# Nanobody mutations against a bacterial NTF2-family protein

The target is a bacterial nuclear transport factor 2 family protein, or possibly one domain of it. The binder is a nanobody, numbered sequentially along the chain shown.

Target sequence: MNHFIQLLEEELLSADVRQSREKMDQFLSADFFEFGSSGKTYDKKSVLENLRQLELKNSQIADFTIVVEEESLVICSYRLLLNSFPHSFRSSVWCNNNDEWQMRFHQASKID

Starting binder sequence: QVQLVESGGGSVQAGGSLRLSCAASGVTSDLLYMGWFRQAPGKQREFVAAINIKDDKPYYADSVKGRFTITRDNAKNTMYLQMDSLKPEDTAVYYCNARQLTDTGRGPNYWGQGTQVTVSS

A model of the two together, with the target as the first chain:
Amino acid sequence: MNHFIQLLEEELLSADVRQSREKMDQFLSADFFEFGSSGKTYDKKSVLENLRQLELKNSQIADFTIVVEEESLVICSYRLLLNSFPHSFRSSVWCNNNDEWQMRFHQASKID
Amino acid sequence: QVQLVESGGGSVQAGGSLRLSCAASGVTSDLLYMGWFRQAPGKQREFVAAINIKDDKPYYADSVKGRFTITRDNAKNTMYLQMDSLKPEDTAVYYCNARQLTDTGRGPNYWGQGTQVTVSS
């Protein structure tokens, strides 16, 4: 069974969204920031300026879990698979503003 | 303008079933998803189920998983919510929702007028 926030996470992984500044801008809150799997930190500006990326192999979400669910706040976690191989553990904070869910924070940790 | 019309609400006893329908009209562009939300008296509107229009993948709130099934008529912008094993806590006004897809991403949300579902013990 899939949660509604998982739909949004899957949209964020799609090439259609990730290669569009306008679509990415809609998904990220103004104060969004993240810790990448390399240990580097990115804010919304840097994400939007660096939308070009290497061709990613088929991405999938596994073990999607709602950690906290409130009316305007969701914290979730999952594993990211690339070409069916484990890549990273992920966590996200989503906030709802005026019926618009936006990602506030994201963290990736490499899977050894 | 997109208009959403719900039907199929009503009263049932606990353990019973209902099937909600939502027909979308006035759609001049694609939809991103269609879904159901519900609101009980004195509570905030909460997510129930959604279906991604692109691939018909369903999504459910934890409170309804295993009991509710969302489907879509492939020929029309109409979706259904089969509600089985109903409980008194499922009592709420159920709202159909559709999110429009635009060239710039997530477009407007549209909401129906709501249909009452009442589950008695």
């Amino acid at each position: 069974m899939n949660h509604f926030i998982q739909l949004l996470e899957e949209e964020l992984l799609s090439a259609d969204v990730r290669q569009s500044r306008e679509k990415m801008d809609q998904f990220l809150s103004a104060d969004f920031f993240e810790f990448g799997s390399s240990g580097k930190t990115y804010d919304k500006k840097s994400v939007l300026e660096n939308l070009r990326q290497l061709e990613l192999k088929n991405s999938q979400i596994a073990d999607f879990t709602i950690v906290v669910e409130e009316e305007s706040l969701v914290i979730c976690s999952y594993r990211l698979l690339l070409n069916s191989f484990p890549h990273s553990f992920r966590s996200s904070v989503w906030c709802n503003n005026n019926d618009e869910w936006q990602m506030r924070f994201h963290q990736a940790s490499k899977i050894d | 303008q997109v208009q959403l019309v719900e039907s199929g609400g009503g009263s049932v006893q606990a353990g019973g079933s209902l099937r909600l329908s939502c027909a979308a009209s006035g759609v001049t562009s694609d939809l991103l998803y269609m879904g159901w939300f519900r609101q009980a008296p004195g509570k905030q509107r909460e997510f129930v189920a959604a279906i991604n229009i692109k691939d018909d993948k369903p999504y459910y709130a934890d409170s309804v998983k295993g009991r509710f099934t969302i489907t879509r008529d492939n020929a029309k912008n109409t979706m259904y919510l089969q509600m089985d094993s109903l409980k008194p806590e499922d009592t709420a006004v159920y709202y159909c929702n559709a999110r429009q897809l635009t060239d710039t991403g997530r477009g407007p949300n549209y909401w129906g007028q709501g249909t009452q579902v009442t589950v008695s013990s």

Every structure here is a computed model of target and binder together, and every outcome is a prediction drawn from such models, not a measurement.

The starting design sits across the target's N-terminal helix and reaches toward a nearby helix and strand. In CDR2, binder Y59 packs on target N2, H3, Q6, L7 and E10 and hydrogen-bonds to E10. Binder K57 and K54 form salt bridges with target E10 and E11, and N52 hydrogen-bonds to E11. Y33 in CDR1 packs on target F4 and L7, with framework F47 also on F4.

CDR3 covers the other side. Binder R99 and R106 both pair with target E100, R106 also packs on F27, and T104 packs on E22. Framework Q44 reaches target E71. The target surface is thus a mix of greasy patches and many acids.

## L to F at position 31, T to G at 104, R to D at 106

This design changes one CDR1 residue and two in CDR3. The modelled interface deteriorates, and the parent sequence stays as it is. L31 has no steady target contact, but T104 packs on target E22 and R106 holds E100, F27 and the backbones of Q26 and W101. With the mutations, the model settles on no reliable placement. A likely contributor is D106, which puts a negative charge where R106 had paired with an acid.

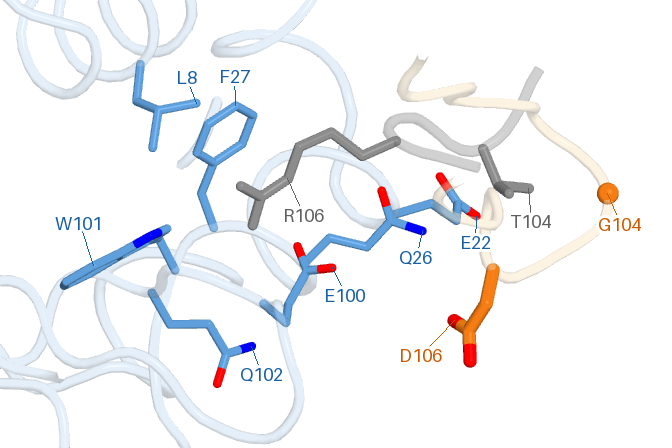
R to D at position 106 and T to G at 104, laid onto the parent pose near target E22, Q26, F27 and E100; old side chains are gray, new ones orange and target residues blue. The close-ups each come from a single predicted structure, whose polar contacts are dashed; the text goes by what most predictions agree on, which may be fewer bonds.

## N to Y at position 52

Here a single CDR2 residue changes. The outcome is a deterioration of the modelled interface, so N52 is kept. In the parent sequence, N52 hydrogen-bonds to target E11. Y52 yields no dependable pose, so its own contacts can't be read. The larger aromatic side chain may simply be too bulky for this spot.

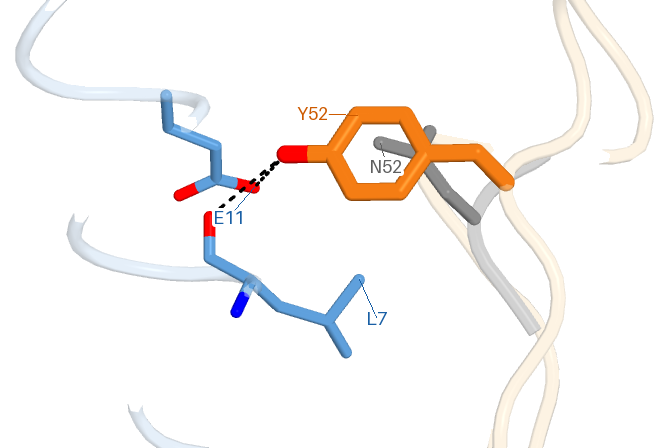
N to Y at position 52, with target residues L7 and E11.

## A to W at position 50

This design places a large aromatic residue in CDR2. The modelled interface deteriorates, and A50 remains in the parent sequence. A50 makes only slight contact with target F4. W might be expected to cover more of this greasy patch, yet the prediction no longer places the binder with confidence. Size is the plausible problem: a small residue lets the neighbouring chains sit close.

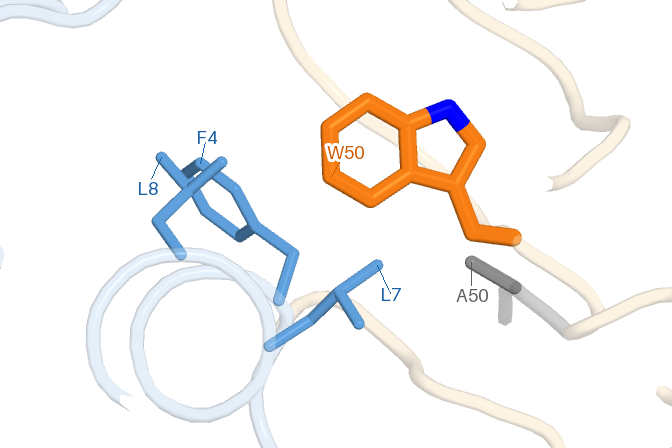
A to W at position 50, with target residues F4, L7 and L8.

## Y to E at position 59, R to Y at 99, D to E at 103

One CDR2 residue and two CDR3 residues change together. For this design too the modelled interface deteriorates; none of the three is carried forward. Y59 spreads over the target's N-terminal helix, R99 pairs with target E100, and D103 only grazes K23. No trustworthy arrangement replaces these contacts. E59 lacks the aromatic ring and brings a negative charge near target E10, which probably hurts, though the mutations can't be separated.

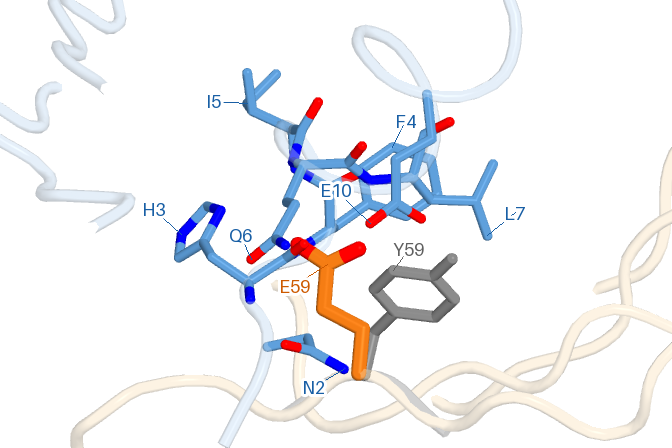
Y to E at position 59, laid onto the parent pose, with target residues including H3, Q6, L7 and E10.

## K to V at position 57, Y to L at 59

Two neighbouring CDR2 residues become aliphatic. The parent sequence is retained, because the modelled interface deteriorates. K57 had a salt bridge with target E10, the same acid that Y59 hydrogen-bonds while packing on the helix. The model offers no firm pose for V57 and L59. Neither can bear a charge or form a side-chain hydrogen bond, so E10 is probably left without a polar partner.

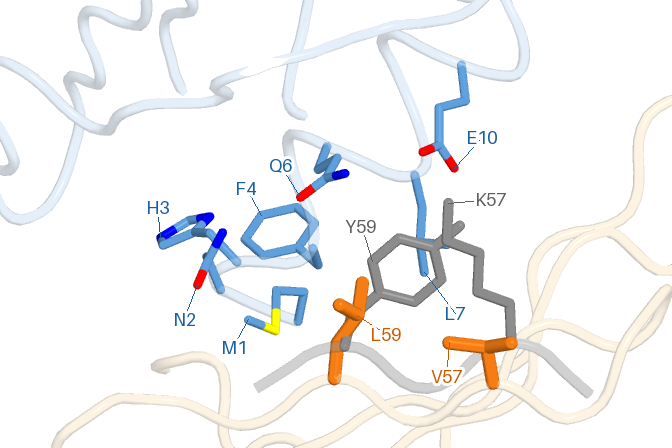
K to V at position 57 and Y to L at 59, with target residues including H3, Q6, L7 and E10.

## N to L at position 52, T to G at 104, R to D at 106

This design pairs a CDR2 mutation with two in CDR3. Again the modelled interface deteriorates and the parent sequence stands. N52 had hydrogen-bonded to target E11, T104 had packed on E22, and R106 had paired with E100. After the change, the binder has no well-defined position. L52 can't replace the side-chain hydrogen bond, and D106 again sets acid against acid; either could contribute.

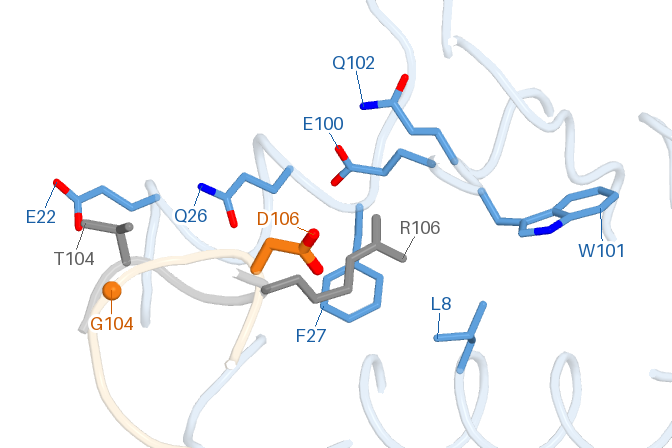
R to D at position 106 and T to G at 104, with target residues including E22, Q26, F27 and E100.

## P to E at position 58, Y to R at 59

Two adjacent CDR2 residues gain charge. The modelled interface deteriorates, and both original residues stay. The backbone of P58 hydrogen-bonds to target N2, beside the broad packing of Y59. R59 could in principle pair with target E10, but the prediction gives no secure pose to show it. Losing the aromatic ring over the helix may cost more than the added charge returns.

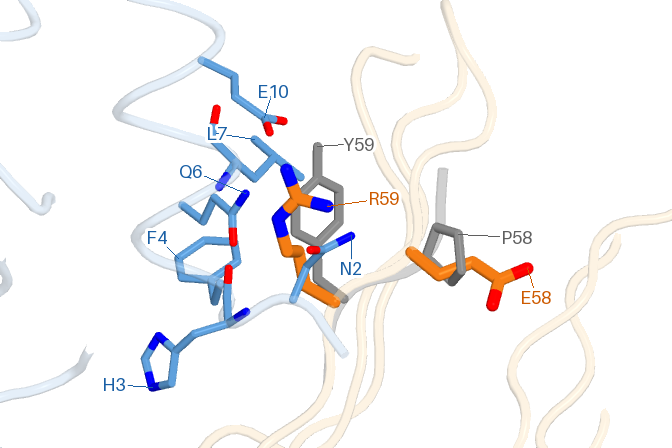
P to E at position 58 and Y to R at 59, laid onto the parent pose, with target residues including N2, H3, L7 and E10.

## Y to R at position 59, D to Y at 103, T to A at 104

R at position 59 is now joined by two CDR3 mutations. Nothing is carried forward, as the modelled interface deteriorates. Y59 covers the target helix, D103 scarcely meets K23, and T104 packs on E22 while its backbone bonds to Q26. The new side chains can't be placed reliably. The lost ring at position 59 is again a reasonable suspect, but this combination doesn't isolate it.

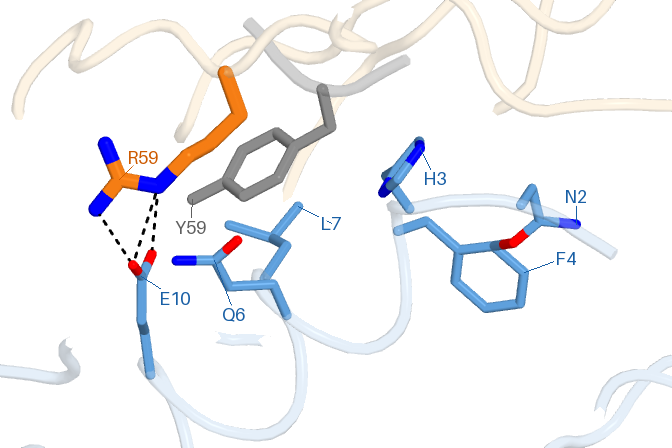
Y to R at position 59, with target residues including H3, Q6, L7 and E10.

## A to H at position 50, R to D at 99

This design alters CDR2 and CDR3 at once. It leaves the parent sequence in place, since the modelled interface deteriorates. A50 lightly touches target F4, whereas R99 forms a salt bridge with E100. No convincing pose emerges for H50 and D99. The charge reversal at position 99 likely matters, because D would face an acid.

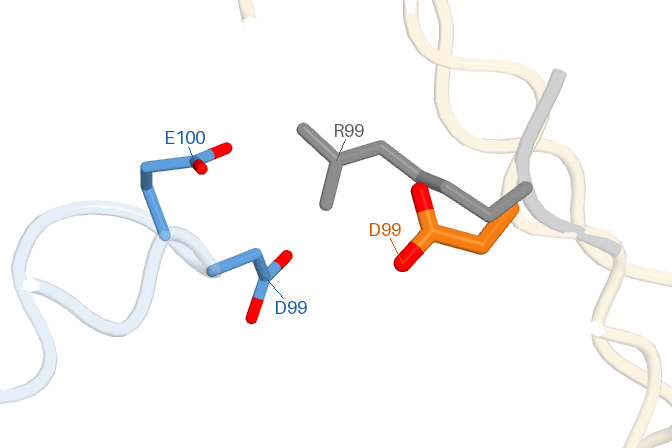
R to D at position 99, laid onto the parent pose, with target residues D99 and E100.

## K to R at position 57, T to R at 104, R to P at 106

Three loop residues change, one in CDR2 and two in CDR3. The modelled interface deteriorates, and the parent sequence is unchanged. R57 preserves the positive charge that K57 presents to target E10. R106, however, had paired with E100 and packed on F27, and P offers neither a charge nor an aromatic ring there. That loss may contribute to the lack of a settled pose.

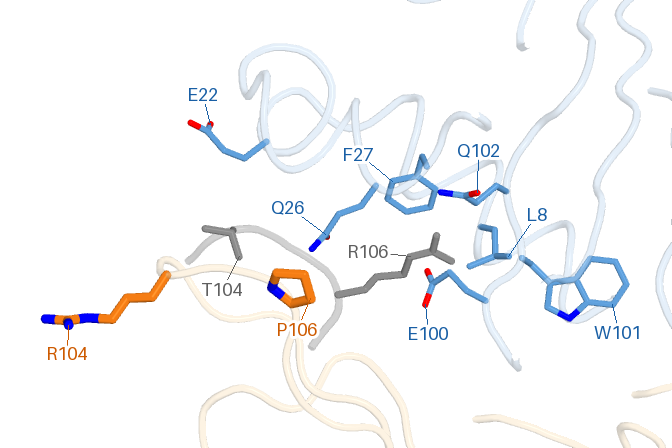
T to R at position 104 and R to P at 106, laid onto the parent pose, with target residues including E22, Q26, F27 and E100.

## D to T at position 103, N to V at 109

Both mutations lie in CDR3. The modelled interface improves by a large margin, and this design becomes the parent sequence. T103 makes only slight contact with target E22, while V109 packs on D99, which N109 barely met. The whole pose shifts: L32 now packs on target L7, framework F37 on F4, and R99 hydrogen-bonds to the backbone of W101. In exchange, T104 loses its contacts with E22 and Q26. V's nonpolar side chain may favour the tighter packing, but the two mutations aren't separated.

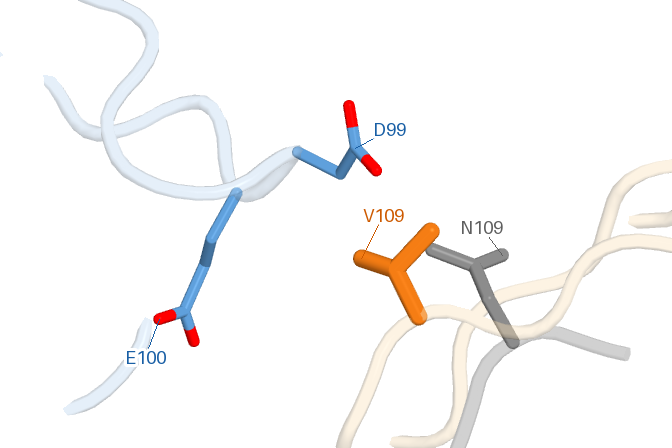
N to V at position 109, with target residues D99 and E100.

## R to Y at position 106

A single CDR3 residue changes on the new parent sequence. The modelled interface improves, and Y106 is carried forward. R106 had been left with only its salt bridge to target E100. Y106 gives that up, but packs on K23, Q26 and F27 and hydrogen-bonds to E11. R99 still pairs with E100, so the acid isn't abandoned. An aromatic side chain plausibly makes better use of this mixed surface.

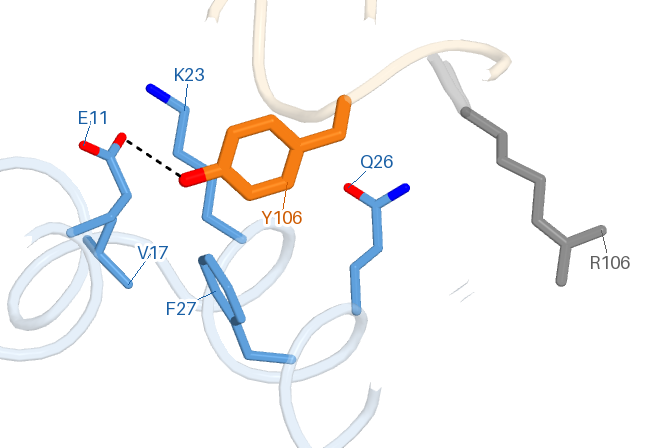
R to Y at position 106, with the old binder laid onto the new pose, and target residues E11, V17, K23, Q26 and F27.

## N to L at position 52, T to D at 104, Y to R at 106

This design returns R to position 106 and changes two more residues. The modelled interface deteriorates sharply, so the parent sequence holds. Y106 had packed on target K23, Q26 and F27, T104 had hydrogen-bonded to E22, and N52 had lightly touched L7 and E11. The model can't fix the new binder in place. D104 would probably repel nearby E22, and the Y106 packing is also lost.

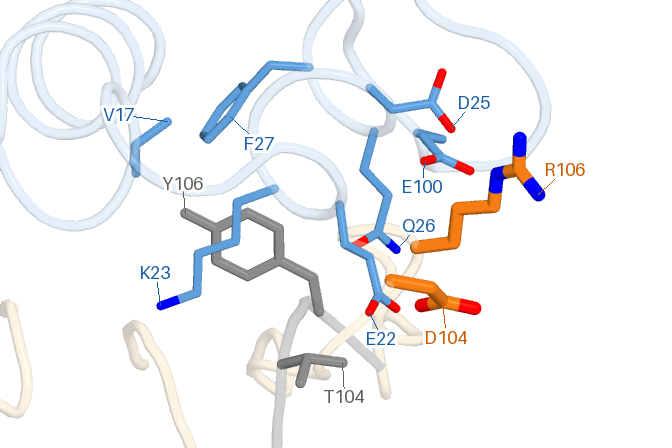
T to D at position 104 and Y to R at 106, laid onto the parent pose, with target residues including E22, K23, Q26 and F27.

## L to I at position 32

One CDR1 residue is swapped for its isomer. The result is a large deterioration of the modelled interface, and L32 stays. L32 packs on target E11; with I32, no steady pose appears. The two side chains match in size and greasiness, and the contacts don't explain so strong an effect.

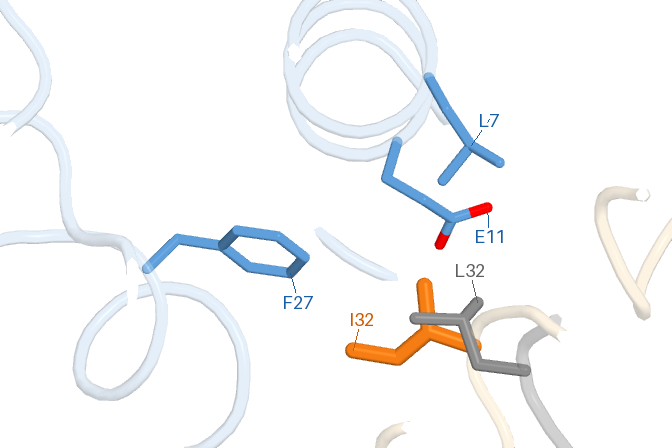
L to I at position 32, with target residues L7, E11 and F27.

## A to I at position 50, G to E at 105

This design enlarges a CDR2 residue and adds an acid to CDR3. The modelled interface deteriorates greatly, leaving the parent sequence as before. I50 does gain packing on target F4 and L7, and L32 and N52 also pick up contacts. But the pose shifts, E105 finds no steady partner, Y33 leaves F4, and R99 loses its salt bridge with E100. The extra greasy contact probably doesn't repay that lost charge pairing.

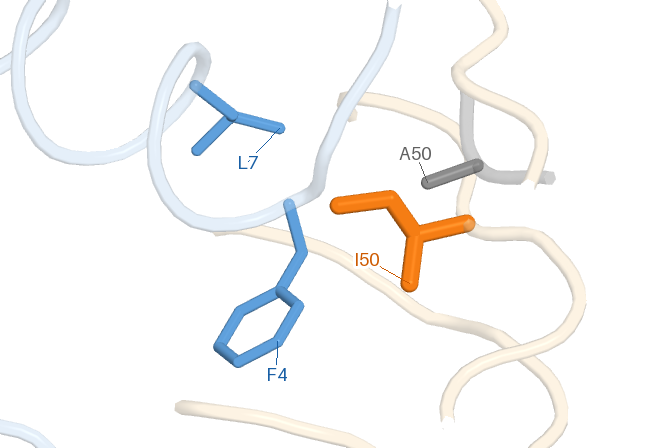
A to I at position 50, with target residues F4 and L7.

## L to I at position 32, N to D at 52, P to N at 108

I at position 32 now comes with mutations in CDR2 and CDR3. The modelled interface improves, and all three enter the parent sequence. I32 packs on target E11 and F27, and D52 packs on L7 despite its like charge near E11. Position 108 has no steady contact before or after. As the pose shifts, R99 gains side-chain hydrogen bonds to the backbones of Q26 and W101, which may outweigh the hydrogen bonds Y59 and T104 lose to E10 and E22. Since I32 alone fares badly, its value appears to depend on its company.

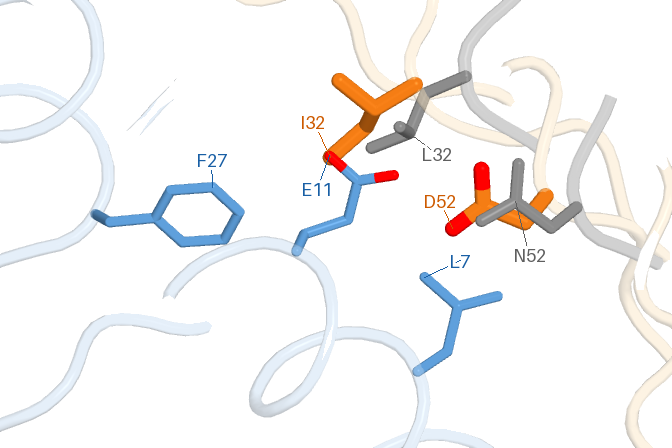
L to I at position 32 and N to D at 52, with target residues L7, E11 and F27.

## R to K at position 99, V to N at 109

Two CDR3 residues change here. The modelled interface deteriorates markedly, and neither mutation is kept. K99 retains the salt bridge with target E100 but loses R99's packing on F27 and its hydrogen bonds to the backbones of Q26 and W101. N109 gains a hydrogen bond to the backbone of D99 in place of V109's packing on D99 and E100. K carries the charge but has fewer ways to hydrogen-bond than R, a probable part of the loss.

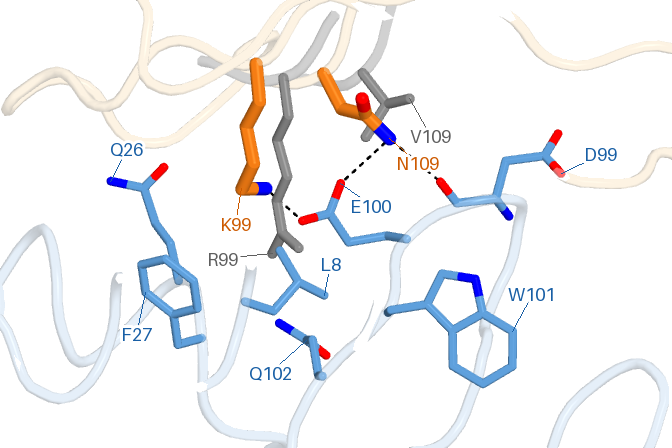
R to K at position 99 and V to N at 109, with target residues including Q26, F27, D99, E100 and W101.

## The overall best design

The best design is the parent sequence that precedes this last pair of mutations. It carries I32, D52, T103, Y106, N108 and V109, and its modelled interface is far better than that of the starting design.

Best binder sequence: QVQLVESGGGSVQAGGSLRLSCAASGVTSDLIYMGWFRQAPGKQREFVAAIDIKDDKPYYADSVKGRFTITRDNAKNTMYLQMDSLKPEDTAVYYCNARQLTTTGYGNVYWGQGTQVTVSS

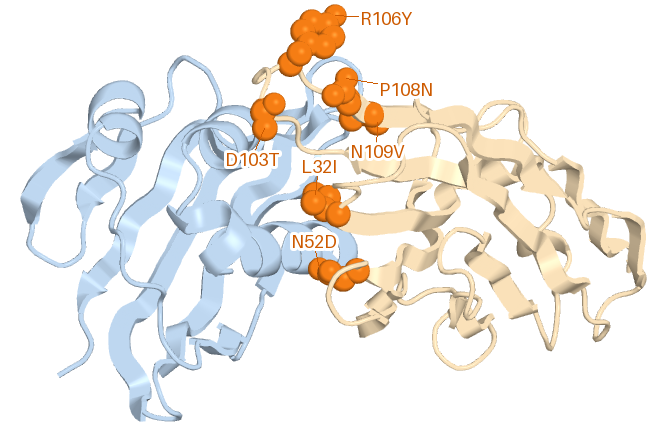
The whole final complex, with the target in pale blue, the binder in pale orange and the side chains that differ from the start as orange spheres.

## What this target wants from a binder

The predictions favor a binder that joins greasy packing to well-placed positive charge. On the N-terminal helix, Y33, F37 and F47 cover target F4, while Y59 lies over H3, Q6 and L7. An aromatic residue looks best at position 59: E, L and R all accompany losses, though always beside other mutations.

The target's acids call for basic partners. K54 and K57 pair with E11 and E10, and R99 pairs with E100 while also bonding to the backbones of Q26 and W101. Y, D and K at position 99 all come with losses, never in isolation, so R is the safest choice. Acids placed near E22 or E100 are best avoided.

Position 50 seems to want a small residue: W fails alone, and H and I fail in company. Position 52 appears to suit a compact polar side chain. Y fails there alone and L fails in combinations, while D succeeds in one despite sitting near E11.

In CDR3, V109 packs on D99 and E100, and V is favored over N in both comparisons, each shared with another mutation. T104 is best left alone, since G, A, R and D all appear only in losing combinations. Y at position 106 improves on R by itself, yet it is not among the main contacts of the final model, so its role there is unclear. I32 is worth keeping only with its partners.